User: The target is Gamma-butyrobetaine hydroxylase-like N-terminal domain-containing protein, from Planctomycetota.

Target sequence: MKTPANIRVHKDDGILELVWADDDVSQIPFRAIRQDCRCAACVDEFTGRQVLDKESVPETIAPEDVSLTGNYALKIRWSDSHDSGLFTWDHLRSIADRLGESASAT

Starting nanobody, numbered sequentially: QVQLQESGGGLVQAGGSLRLSCAASGSFFFIGRTGWYRQAPGKQRELLASIPIFGSTDYADSVKDRFTISRDNAKNTVYLQINSLKPEDTAVYYCNSTGLGRRRGDGGYWGQGTQVTVSS

All structures and binding effects here are computed, not measured.

The first candidate is F54->N in the binder's CDR2, where F54 rests against target T3, P4, L68, N71 and W89 and shares a backbone hydrogen bond with P4. Claim: it binds better than its parent, the starting design. Agree or disagree?

Advisor: Disagree; it is predicted to bind far worse, with no reliable pose. A small polar amide probably cannot replace the ring on this largely nonpolar patch.

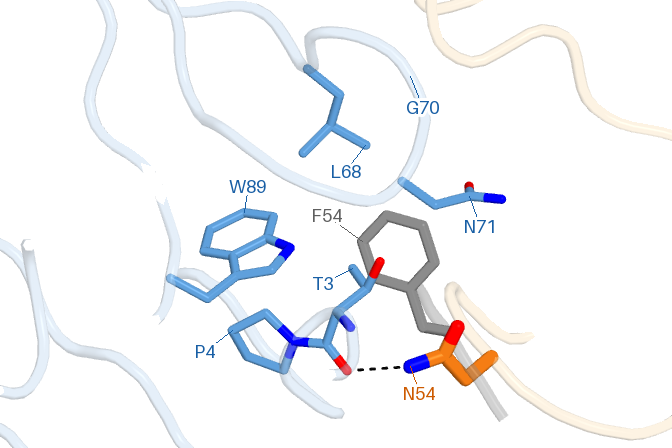
F54->N near target P4, L68 and W89, with the old side chain gray, the new one orange and target residues blue. Each close-up shows one of several predicted models, with close polar atoms joined by dashes; some don't hold up in repeat predictions, and the text doesn't count them.

User: Binder F29 touches target V9, K11 and P63 through V66, and binder R104 hydrogen-bonds to target Q27. Will the target be bound less tightly after F29->W, F54->H and R104->G?

Advisor: Yes, far less tightly in the prediction, and no clear pose emerges. Another polar replacement for F54 may contribute, but the mutations cannot be separated.

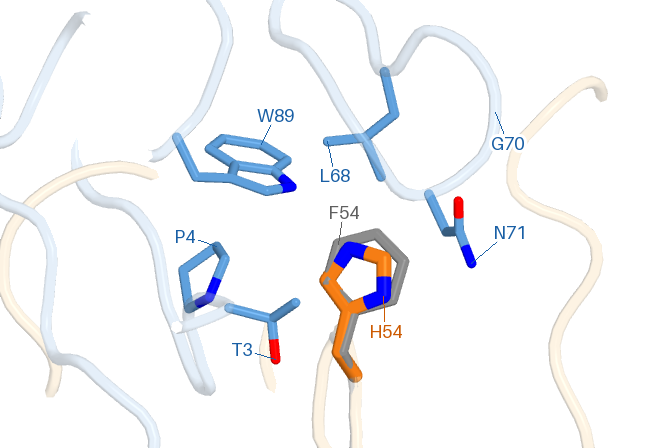
F54->H, overlaid on the parent's pose, near target P4, L68 and W89.

User: In CDR1, R33 lies against target N6 and makes a backbone hydrogen bond to it. With R33->S, is binding tightened or loosened?

Advisor: Greatly loosened, by the look of the model, which cannot place the binder confidently. Serine keeps the backbone groups, so the long side chain probably matters.

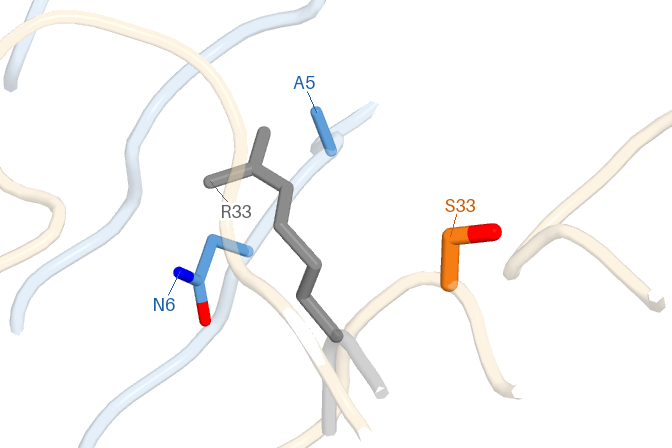
R33->S beside target A5 and N6.

User: F29->H changes the CDR1 ring lying on target V9, K11 and P63 through V66. Claim: this candidate beats the parent. Agree or disagree?

Advisor: Agree, it is predicted to bind better and becomes the parent. H29 hydrogen-bonds to target D65 through both backbone and side chain, and binder R102 gains contact with target D12. A ring that donates hydrogen bonds plausibly suits the acidic D65.

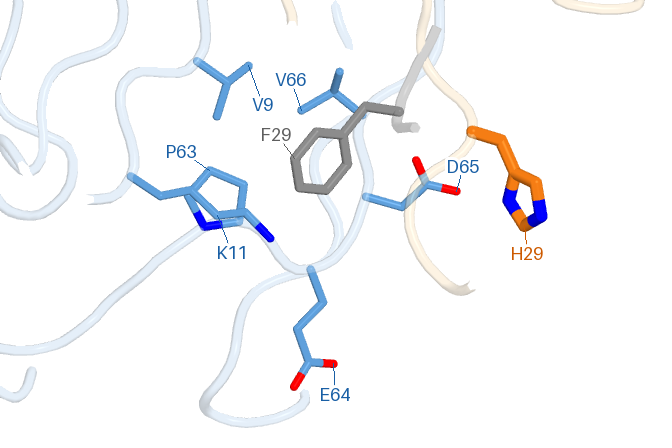
F29->H near target V9, K11, E64 and D65.

User: Binder F28 now contacts target V9, K11 and E64 through V66. Binder P52 touches target A5, and binder G99 pairs backbones with target V9. Do F28->L, P52->K and G99->R weaken binding?

Advisor: Yes, predicted binding is far weaker, with no dependable pose. Long charged side chains may crowd the target's strand, though no single mutation can be blamed.

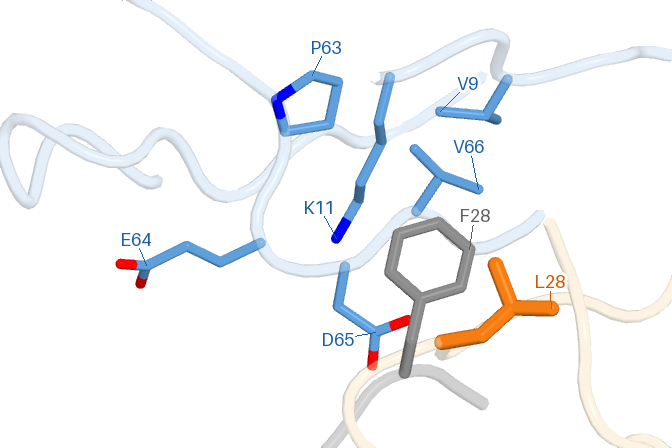
F28->L, overlaid on the parent's pose, near target V9, K11 and E64.

User: Binder R102 forms a salt bridge with target D12 and backbone hydrogen bonds with K11 and D12. With R102->Y, plus F54->G and G99->H at the contacts already described, is binding tightened or loosened?

Advisor: Sharply loosened, the prediction suggests, and the pose is uncertain. Losing the ring, losing the charge or crowding the backbone pairing could each contribute.

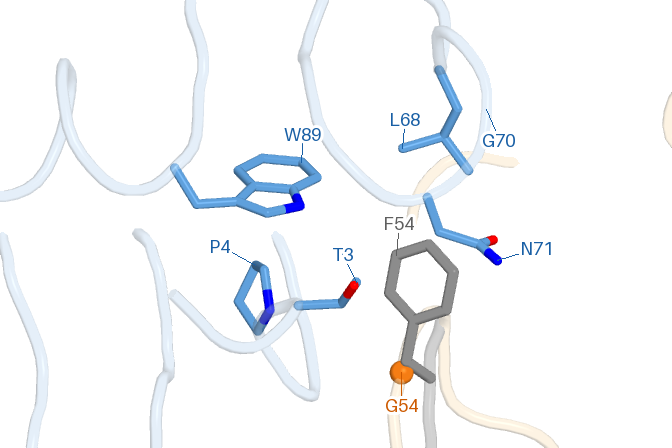
F54->G near target P4, L68 and W89.

User: F28->L, R33->K and F54->L alter side chains touching target V9, N6 and P4, respectively. Claim: this is a better binder. Agree or disagree?

Advisor: Disagree; computed binding is far worse, without a convincing pose. Charge and hydrophobic character are preserved, so shape probably matters at one or more of these positions.

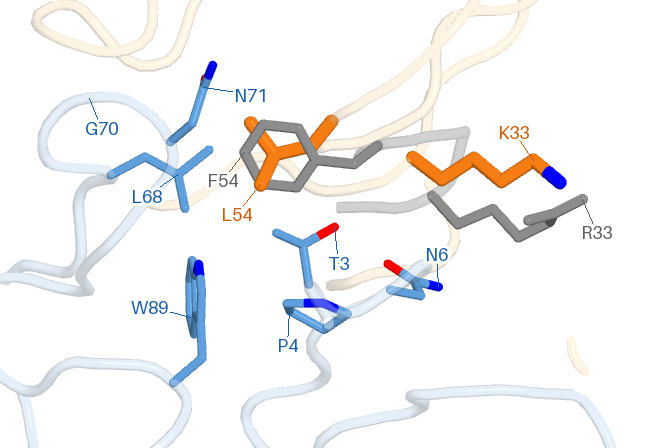
F54->L and R33->K near target P4, N6 and W89.

User: Binder F30 touches target I7, V66 and L68, binder L100 has no steady contact in this parent, and binder F28 lies by target V9 and E64. Will the target be held less tightly after F28->W, F30->Y and L100->I?

Advisor: No, more tightly as modelled, and this becomes the parent. W28 rests on target E64 and D65, and I100 meets target V9. Y30 keeps the old packing and adds a hydrogen bond to target I7's backbone, presumably through its hydroxyl. Any of these could help.

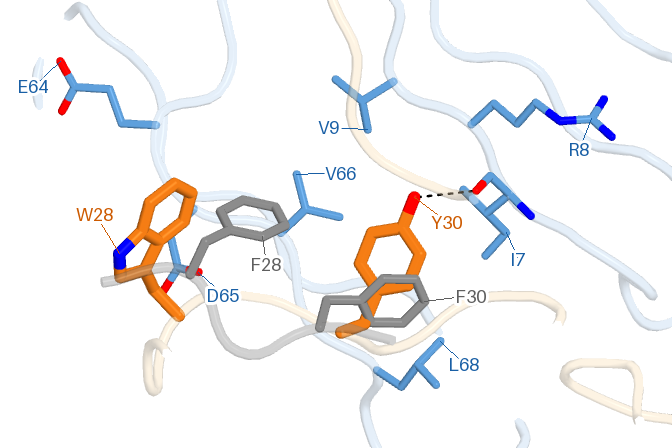
F28->W and F30->Y, with the old binder overlaid on the new pose, near target I7, E64, D65 and V66.

User: Binder W28, P52 and I100 touch target E64 and D65, A5, and V9, respectively. With W28->F, P52->N and I100->L, does binding tighten or loosen?

Advisor: It is expected to loosen greatly, and no pose is trustworthy. Two mutations restore earlier residues, which casts suspicion on losing the rigid proline without isolating it.

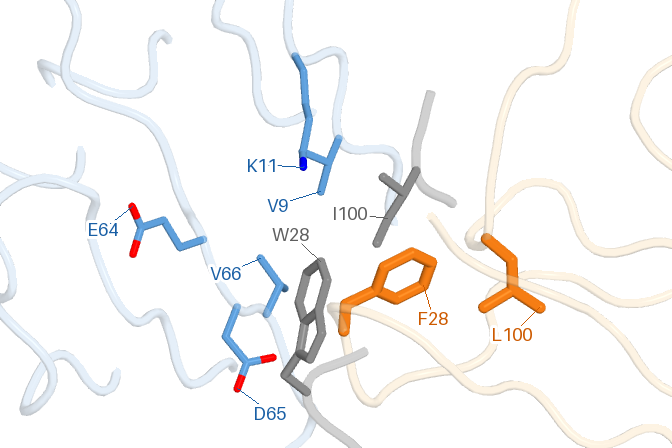
W28->F and I100->L, overlaid on the parent's pose, near target V9, E64 and D65.

User: W28->F alone shrinks the ring on target E64 and D65. Claim: it improves on the parent. Agree or disagree?

Advisor: Disagree; it is predicted to bind worse. F28 touches target K11 and V66 as well as E64 and D65, so the contacts do not explain the preference for tryptophan.

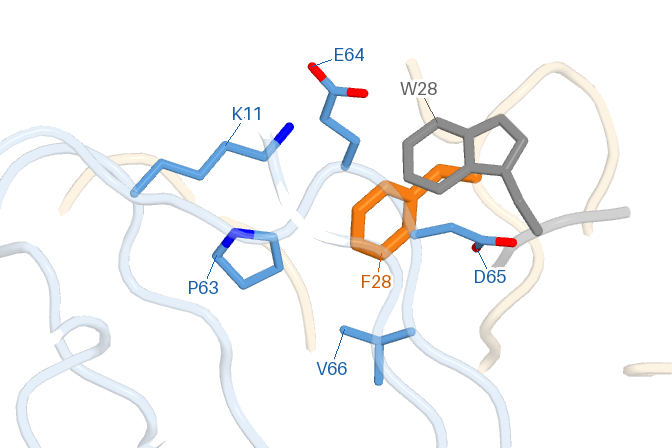
W28->F near target K11, E64, D65 and V66.

User: Binder Y30 hydrogen-bonds to target I7, binder G32 grazes target N6, and binder F54 covers target T3, P4, N71 and W89. Is binding less tight after Y30->F, G32->K and F54->P?

Advisor: Yes, far less tight by prediction, with the binder's placement unresolved. The lost hydroxyl, the added bulk, or proline's lack of an aromatic ring and backbone NH might be responsible.

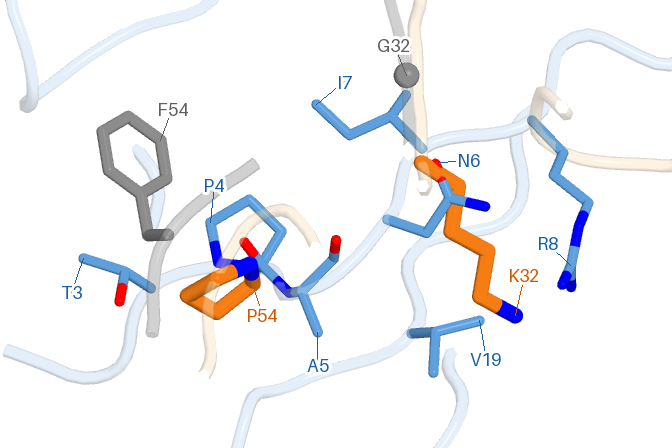
F54->P and G32->K, overlaid on the parent's pose, near target P4, N6 and I7.

User: In CDR3, T98 hydrogen-bonds to target N6, I100 touches target V9, and R103 forms a salt bridge with target D12. Do T98->W, I100->F and R103->N tighten or loosen binding?

Advisor: They loosen it greatly in the model. W98 lies against target R8, with backbone hydrogen bonds to N6 and R8, while F100 only brushes R8. N103 makes a backbone hydrogen bond to target H10. These contacts apparently cannot replace the salt bridge and V9 packing.

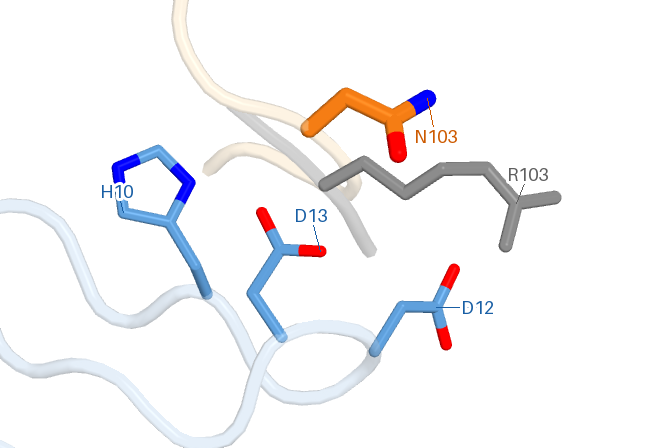
R103->N near target H10, D12 and D13.

User: Binder G32 and R33 sit by target N6, and binder G101 pairs backbones with target V9 and K11. Claim: G32->N, R33->Q and G101->K make a better binder. Agree or disagree?

Advisor: Disagree; predicted binding is far worse. N32 contacts target N6 and I7 and hydrogen-bonds to I7's backbone, but Q33 hardly reaches the target and K101 has no stable contact. Binder H29, T98 and G99 also lose their hydrogen bonds, suggesting that both loops are disturbed.

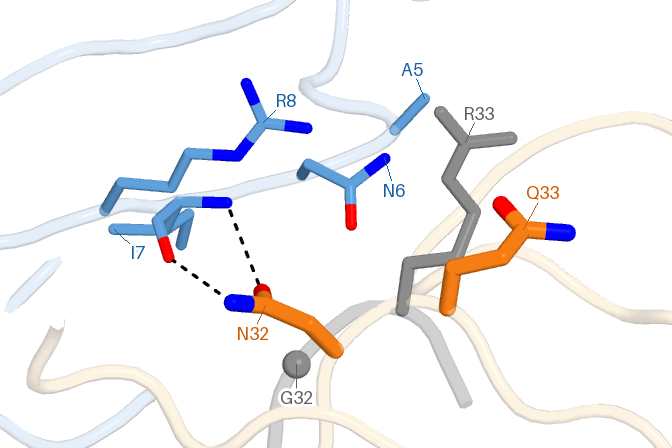
G32->N and R33->Q beside target A5, N6 and I7.

User: Will the target be bound less tightly after G101->W alone, at that backbone pairing with target V9 and K11?

Advisor: Yes, far less tightly, as computed. W101 spreads over target V9, K11 and P63 through D65, but the pairing disappears. Binder W28, R102 and R104 lose their packing on target E64, D12 and H10, respectively. Glycine probably allows a close approach that bulk prevents.

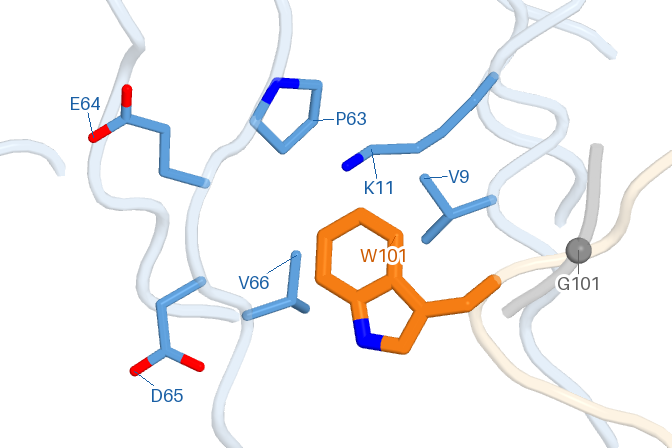
G101->W near target V9, K11 and E64.

User: T98->H replaces the threonine hydrogen-bonded to target N6. Is binding tightened or loosened?

Advisor: Much loosened, judging by the prediction, which offers no credible pose. Histidine can form hydrogen bonds too, but may be too large here.

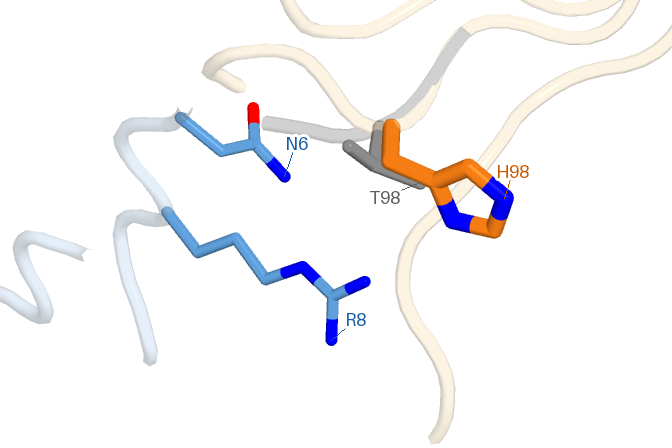
T98->H beside target N6 and R8.

User: I100->V trims the side chain on target V9. Claim: it binds better than the parent. Agree or disagree?

Advisor: Disagree; it is expected to bind worse. V100 touches target V9 and K11, but binder H29 loses its backbone hydrogen bond to target D65, and binder R104 its packing on target Q27. The shorter side chain may let the loops shift.

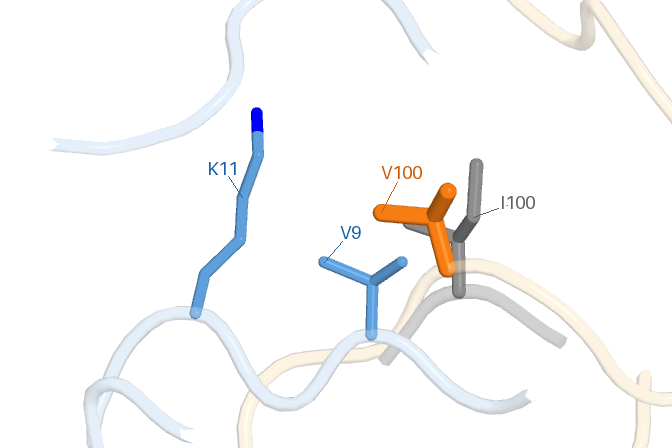
I100->V beside target V9 and K11.

User: Which design is best overall, and what does this target want?

Advisor: The best carries F28->W, F29->H, F30->Y and L100->I. It is predicted to bind far better than the start, with moderate confidence in its interface.

Its sequence: QVQLQESGGGLVQAGGSLRLSCAASGSWHYIGRTGWYRQAPGKQRELLASIPIFGSTDYADSVKDRFTISRDNAKNTVYLQINSLKPEDTAVYYCNSTGIGRRRGDGGYWGQGTQVTVSS

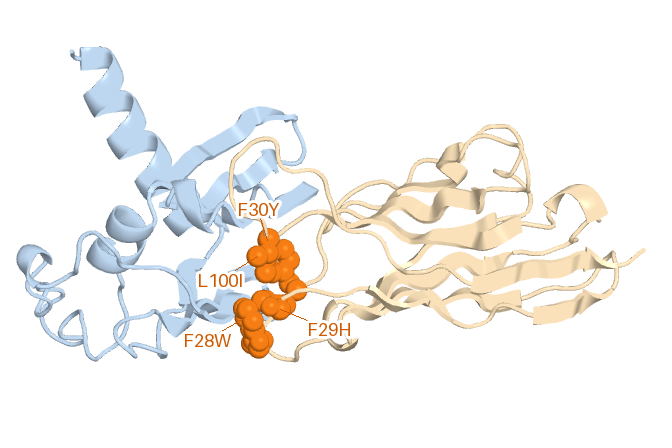
The final complex, with the target pale blue, the binder pale orange and side chains changed from the start as orange spheres.

The predictions favor a binder that follows target P4 through D12 with backbone hydrogen bonds. In CDR1, they favor tryptophan at 28 against target E64 and D65, histidine at 29 bonding to D65, and arginine at 33 on target N6. Tyrosine at 30 fits beside target I7, though its benefit is never isolated.

In CDR2, they favor keeping nonpolar P52, I53 and aromatic F54 around target P4 and A5. Every candidate replacing P52 or F54 fares far worse, although only F54 is changed alone and I53 is untested.

In CDR3, they favor small, polar T98, isoleucine at 100 on target V9, and glycine at 101. Support for binder G99, and for R102 and R103 beside the target's acidic D12, comes only from contacts and combined mutations.

They disfavor removing the aromatic ring at binder position 54, shortening 33, and adding bulk at 98 or 101, even where that bulk brings new packing.